Interviewer: The target is a bacterial DNA-binding transcriptional regulator of the ArsR family: MKDVCEVRCIHEENVNRALLGRTDDGVLEEAAGLLGVISDPTRLKIMDALRLGELCVCDLAAVLGMTISAVSHQLRLLRTARLVRGRRAGKVIFYTIHDEHVEKLMDMALDHCRQRCGE

The starting design is a 67-residue minibinder: GPLSDEEDERILDEFFRRAEKVETVEEFEALIEEYRPRLDPKNGHAQDYLPFELDKFIERMAAAANQ

In silico complex, binder last:
């Protein structure tokens, strides 16, 4: 198979810049996994509720109108993806957004979407 | 009813003490299945506690394996 185009199709300086600035593939794979977990509307609703302060599983079930079992399952997926974290207070687990980076990601995504829906 | 939040807390304390002696994920899962029926199914905090502790155990086992 011919690998060379008869007309020059690439801009070498741009390609070199992109190659030199490449993010490690492992980091990109982790980011893809994280974004995949976020893409679910139910998990987004959970994360949106947690942006405003910590909540336990019963609080989230009430907010979302879901069963405790369903919320607990979603929280497990979110914990594993490091999108939320829990802290023990006796036998109650209070959940928050995992860290400041995830908070900023949520804020930016929502702000972007509000611009399209602000009408 | 026959179970209370206080009883569920006692049951979970017992679970926690036994879980400290567990060495494998399979043992931990078996312990959870032993305790799950003893807890009030309507006590959301108790029901959420068990899978949370399993995930923490799995994290510890994975960290130990990667040393």
């Amino acid at each position: 198979m011919k690998d060379v185009c008869e007309v020059r199709c690439i801009h070498e300086e741009n390609v070199n810049r992109a190659l030199l600035g490449r993010t490690d593939d492992g980091v990109l794979e982790e980011a893809a996994g994280l974004l995949g977990v976020i893409s679910d509307p139910t998990r987004l609703k959970i994360m949106d509720a947690l942006r405003l302060g910590e909540l336990c599983v019963c609080d989230l079930a009430a907010v979302l109108g879901m069963t405790i079992s369903a919320v607990s399952h979603q929280l497990r997926l979110l914990r594993t993806a490091r999108l939320v974290r829990g802290r023990r207070a006796g036998k109650v687990i209070f959940y928050t957004i995992h860290d400041e980076h995830v908070e900023k990601l949520m804020d930016m995504a929502l702000d972007h979407c509000r611009q399209r829906c602000g009408e | 009813g026959p179970l209370s939040d206080e009883e569920d807390e006692r049951i979970l304390d017992e679970f926690f003490r036994r879980a400290e002696k567990v060495e494998t994920v399979e043992e931990f899962e078996a312990l959870i299945e032993e305790y799950r029926p003893r807890l009030d199914p309507k006590n959301g905090h108790a029901q959420d506690y068990l899978p949370f502790e399993l995930d923490k155990f799995i994290e510890r086992m994975a960290a130990a394996a990667n040393q």

Where do they meet?

Designer: The target offers helical residues, including V57, S72, R76 and R79, beside strands and loops bearing G86, R88, K91, V92, I93 and Y95. The binder faces this greasy, positively charged patch with its first and third helices. All structures and binding effects here are computed, not measured. Each design makes replacements in the best binder so far, the incumbent.

Interviewer: Is E to Y at position 9, L to I at 54, D to E at 55 and I to V at 58 an upgrade?

Designer: No, a large predicted downgrade, with no reliable pose. Binder D55 pairs with target R76 and R79 in the incumbent, while the other three only graze the target. A longer acid may fit poorly, but no replacement is isolated.

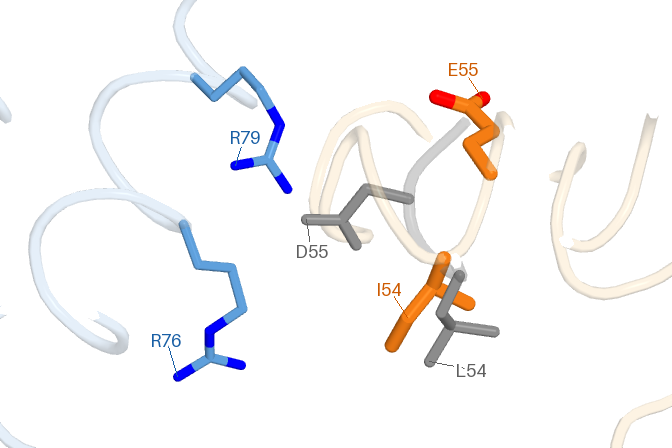
D to E at 55 and L to I at 54 near target R76 and R79, with old side chains gray, new ones orange and target residues blue. The close-ups each come from a single predicted structure, whose polar contacts are dashed; a bond that most other predictions lack is treated as absent in the text.

Interviewer: Does D to M at position 48, with E to D at 59, help or hurt?

Designer: It hurts badly in the prediction, and the pose becomes uncertain. Binder D48 hydrogen-bonds to target S72 and Y95, which methionine is ill-equipped to do. E59 has no steady contact to lose.

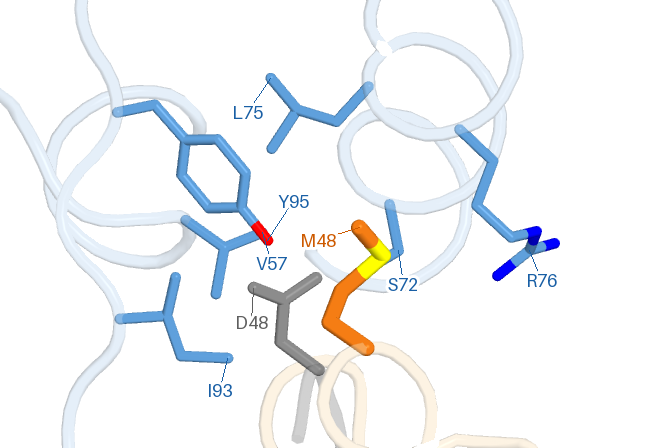
D to M at 48 near target V57, S72 and Y95.

Interviewer: How does binding shift with D to Q at position 13, G to Y at 44, H to V at 45 and D to Y at 48?

Designer: Far downward, as modelled, with no dependable placement. Binder D13 gives up the charge that pairs with target K91, and two bulky rings may crowd the surface near target V57.

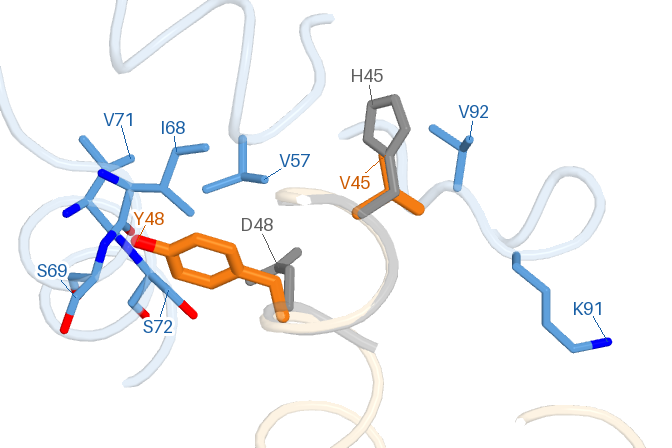
D to Y at 48 and H to V at 45, overlaid on the incumbent's pose near target V57, S72 and V92.

Interviewer: Would L to E at position 12, H to Y at 45, Y to K at 49 and E to Q at 53 be a step backward?

Designer: Yes, predicted binding worsens greatly, and no clear pose emerges. Binder L12 and Y49 rest against target K91, and E53 pairs with target R88. Adding a lysine and removing that acid probably suits this positive patch poorly.

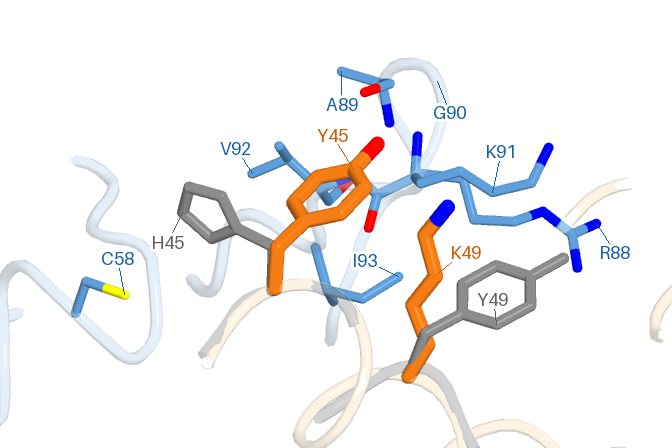
H to Y at 45 and Y to K at 49, overlaid on the incumbent's pose near target C58, K91 and V92.

Interviewer: Is H to N at position 45, with D to M at 48, an upgrade?

Designer: No, a steep computed downgrade, without a settled pose. The binder gives up a ring lying against target C56, C58 and V92, along with D48's hydrogen bonds.

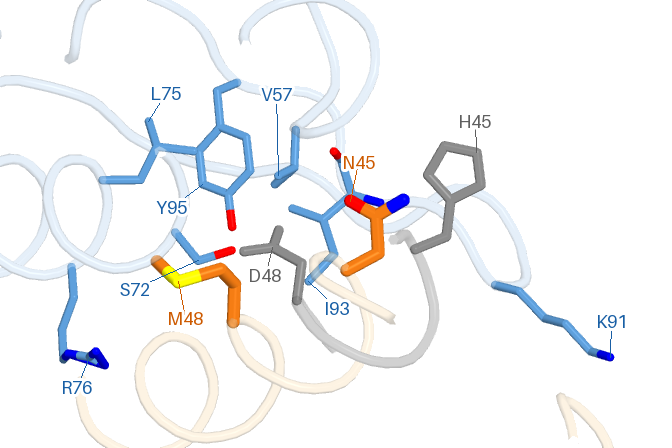
D to M at 48 and H to N at 45 near target V57, S72 and Y95.

Interviewer: Does F to E at position 16, H to N at 45, D to M at 48 and P to L at 51 help or hurt?

Designer: It helps greatly in the prediction, and this becomes the incumbent. Binder F16 has no steady contact, whereas E16 forms salt bridges with target R88 and K91. L51 leans on target R76, where proline only brushes target S72 and R79. M48 nestles against target V57, S72, L75 and Y95, and N45 keeps target C56 and V92. Binder E59 takes over target R79 from D55.

Since the replacements at 45 and 48 fare badly as a pair, the rescue comes from E16, L51 or both. Removing proline may also steady the helix.

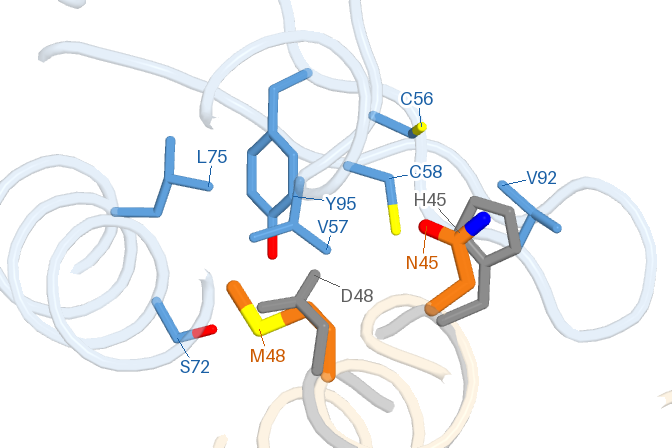
D to M at 48 and H to N at 45 near target C56, V57, L75 and Y95.

Interviewer: How does binding shift with L to G at position 12, M to K at 48, Y to P at 49 and F to M at 52?

Designer: Sharply downward in the model, leaving no trustworthy pose. Glycine and proline tend to weaken helices, lysine brings charge to a largely greasy spot, and the binder loses its ring against target R79, G86, R88 and I93.

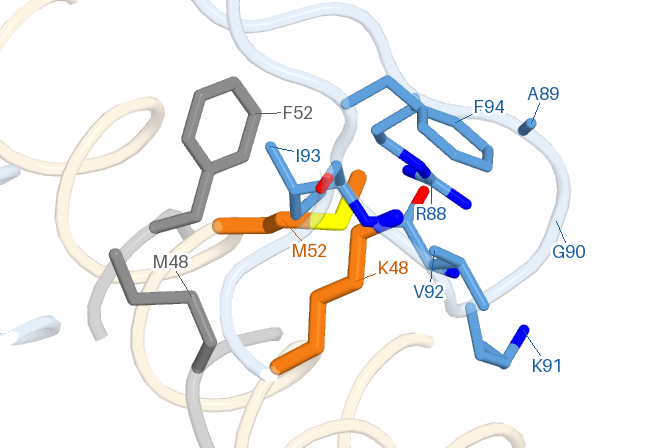
M to K at 48 and F to M at 52, overlaid on the incumbent's pose near target R88, K91 and I93.

Interviewer: Would L to F at position 12, Y to D at 49, E to R at 53 and E to D at 59 be a step backward?

Designer: Yes, a long one, as computed, with the pose in doubt. Binder Y49's packing against target R88 and K91 is given up, and R53 would plausibly repel the arginine that E53 attracts.

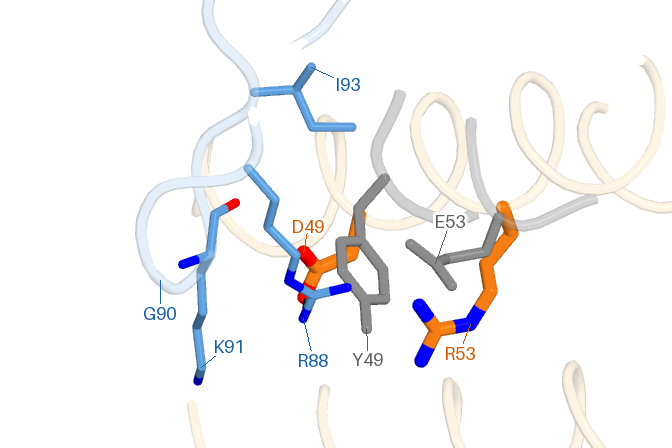
Y to D at 49 and E to R at 53 near target R88 and K91.

Interviewer: Is F to Y at position 52, with L to M at 54, an upgrade?

Designer: No, a plain predicted downgrade. Binder Y52 keeps the ring's contacts and adds a hydrogen bond to the backbone of target G86. However, M54 loses a faint touch on target R76, and binder M48 leaves target L75. These small changes don't clearly explain the drop.

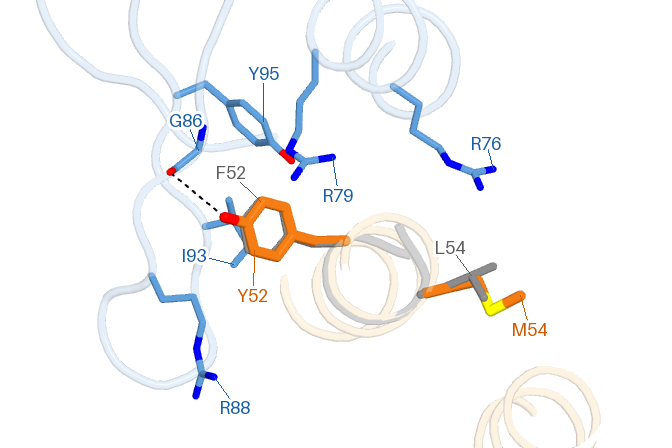
F to Y at 52 and L to M at 54 near target R76, G86 and I93.

Interviewer: Does M to A at position 48, with E to Q at 53, help or hurt?

Designer: It hurts heavily in the model, which finds no firm pose. Alanine probably cannot span target V57, S72 and Y95, and glutamine lacks the charge to pair with target R88.

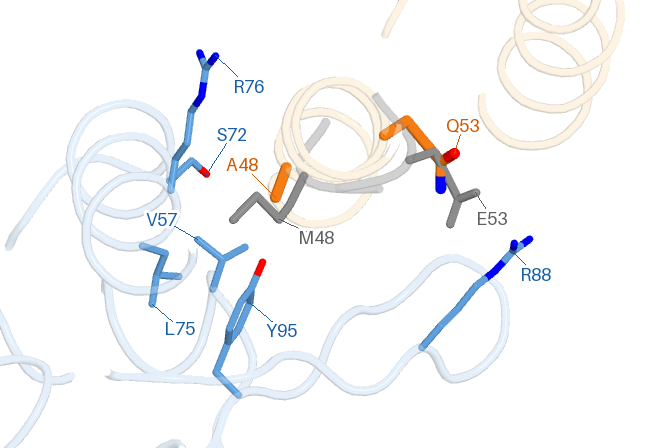
M to A at 48 and E to Q at 53 near target V57, Y95 and R88.

Interviewer: How does binding shift with Y to F at position 49 and E to D at 59?

Designer: Upward, by prediction, so both carry forward. Binder F49 still lies against target R88 and K91, and D59 still pairs with target R79. Binder K56 now sits near target R88, an unfavorable meeting of like charges, so the contacts don't explain the gain.

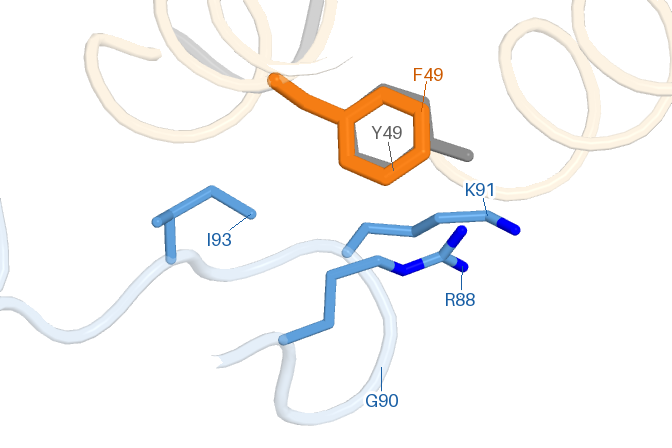
Y to F at 49 near target R88 and K91.

Interviewer: Would L to K at position 3, with D to E at 59, be a step backward?

Designer: No, more like standing still in the prediction, and the incumbent stays. Position 3 makes no steady contact either way, and both acids reach target R79. That suggests the previous gain owes more to binder F49.

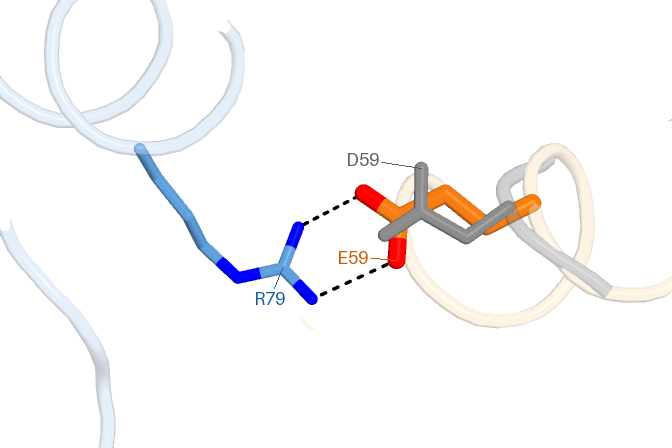
D to E at 59 near target R79.

Interviewer: Is L to E at position 51, with F to T at 52, an upgrade?

Designer: No, a major modelled downgrade, with no convincing placement. Binder L51 and F52 cover target R76 and I93 respectively, and polar substitutes probably cover them poorly.

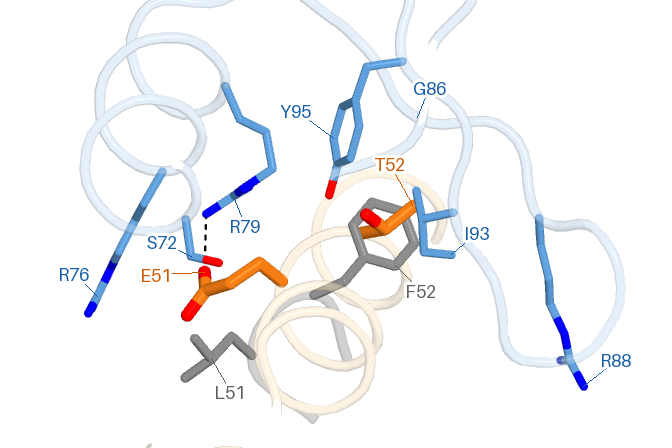
F to T at 52 and L to E at 51 near target R76, R79 and I93.

Interviewer: Does F to D at position 49, L to Y at 51, F to E at 52 and D to W at 59 help or hurt?

Designer: It hurts severely, as computed, and the pose is unresolved. Both binder rings beside target R88 become acids, while the acid facing target R79 disappears. Negative charge seems no substitute for packing.

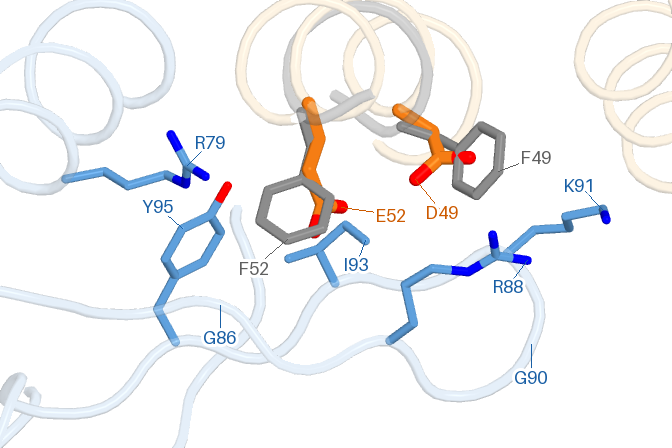
F to E at 52 and F to D at 49, overlaid on the incumbent's pose near target R88, K91 and I93.

Interviewer: How does binding shift with N to L at position 45, M to Y at 48, L to E at 51 and K to Y at 56?

Designer: Far downward, by prediction, with no secure pose. Any relief from removing binder K56 may be outweighed by a rigid ring near target V57 and Y95, or by losing leucine against target R76.

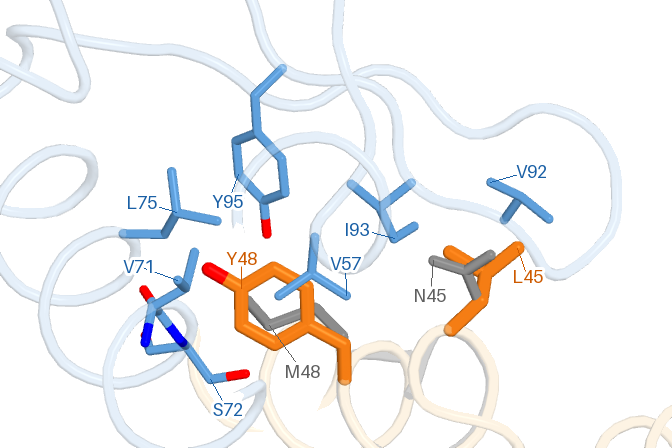
M to Y at 48 and N to L at 45, overlaid on the incumbent's pose near target V57, V92 and Y95.

Interviewer: Would G to L at position 44, F to L at 49, L to F at 51 and D to N at 55 be a step backward?

Designer: Yes, modelled binding falls steeply, and the placement is unclear. Binder G44 skims target V57, C58 and I68, perhaps leaving little room for leucine. N55 also lacks the charge that pairs with target R76.

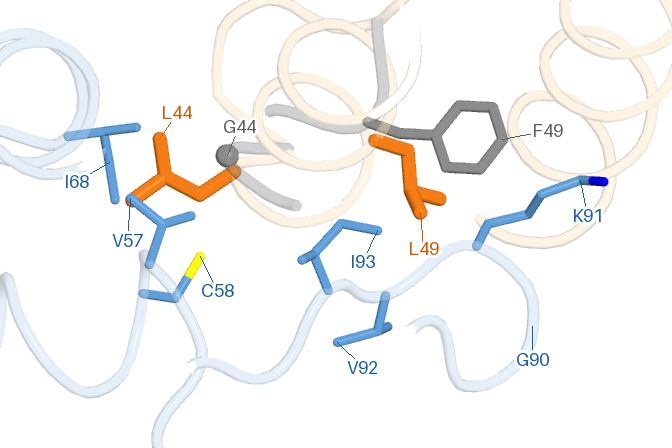
F to L at 49 and G to L at 44, overlaid on the incumbent's pose near target V57, C58 and K91.

Interviewer: Is D to E at position 5, E to N at 9, F to Y at 52 and K to L at 56 an upgrade?

Designer: Yes, a predicted upgrade, and all four join the incumbent. Position 5 still makes no steady contact, while binder N9 rests on target K91, which E9 only grazes. Y52 gives up target R88 but hydrogen-bonds to the backbone of target G86. L56 removes the like charge near target R88. That relief may matter, since Y52 also appears in an earlier losing design, but nothing isolates it.

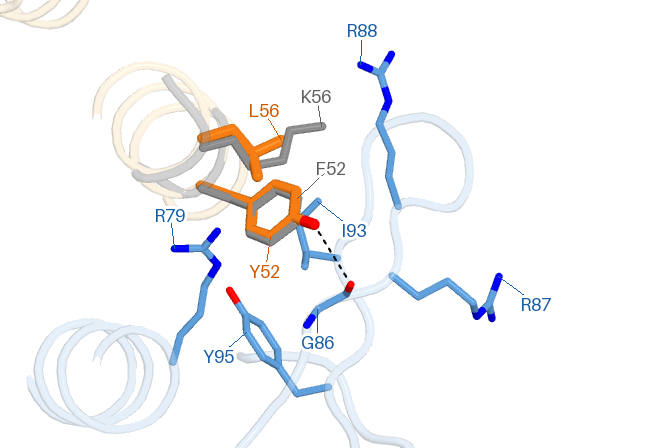
F to Y at 52 and K to L at 56 near target R79, G86 and R88.

Interviewer: Does N to D at position 45, with M to L at 48, help or hurt?

Designer: It hurts a great deal in the prediction, with no credible pose. Aspartate puts charge against target C56 and V92, and branched leucine may not follow methionine's path between target V57 and Y95.

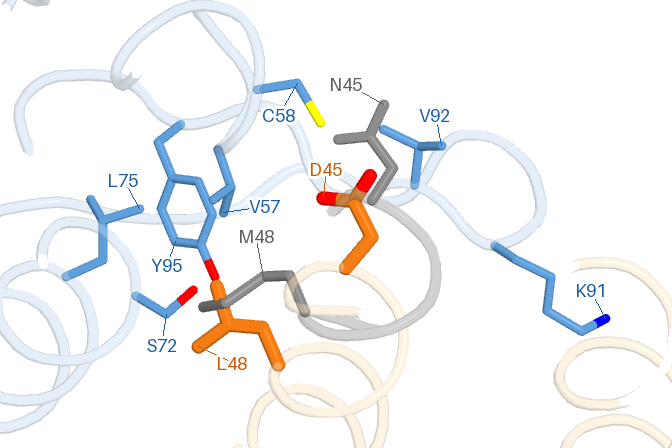
M to L at 48 and N to D at 45 near target V57, V92 and Y95.

Interviewer: How does binding shift with D to S at position 13, N to H at 45, Y to W at 52 and D to F at 55?

Designer: Steeply downward, as modelled, without a reliable pose. The acids pairing with target K91 and R76 both go, and tryptophan may be too large beside target G86.

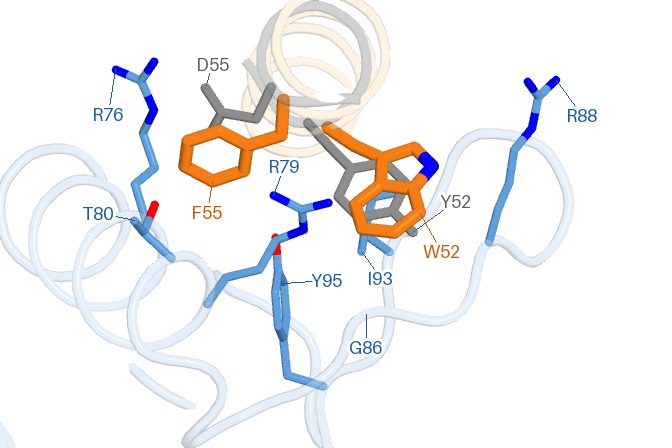
Y to W at 52 and D to F at 55, overlaid on the incumbent's pose near target R76, G86 and I93.

Interviewer: Which design comes out best?

Designer: The incumbent carrying N9, Y52 and L56, predicted to bind far better than the start, with a confidently modelled interface: GPLSEEEDNRILDEFERRAEKVETVEEFEALIEEYRPRLDPKNGNAQMFLLYELDLFIDRMAAAANQ

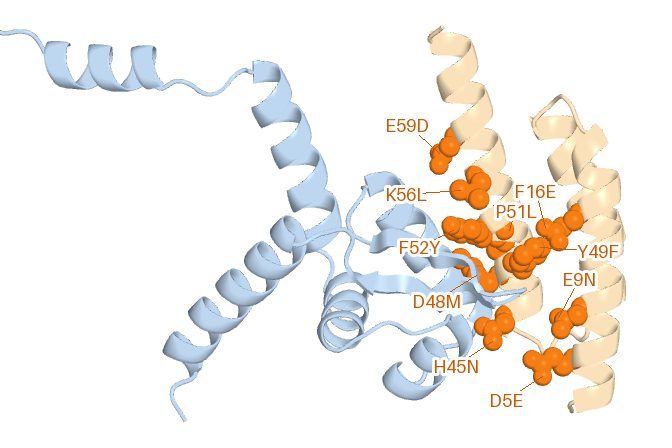
The whole complex, with the target pale blue, the binder pale orange and side chains differing from the start as orange spheres.

Interviewer: What does this target want from a binder?

Designer: The predictions favor a nonpolar center edged with acids. In the center, binder M48 lies against target V57 and Y95, F49 against R88 and K91, L51 against R76, and an aromatic ring at 52 against G86 and I93. Around it, binder acids at 13, 16, 53, 55 and 59 meet target K91, R88, R76 and R79, with either acid serving at 59. Binder N9 and L12 flank target K91, and neutral N45 sits by target V92.

The predictions disfavor positive charge near target R88, removal of those acids, polar substitutes for the central rings and bulk at binder position 44. Most of this evidence comes from combined replacements, and context matters: M48 and N45 are favored only once E16 and L51 accompany them.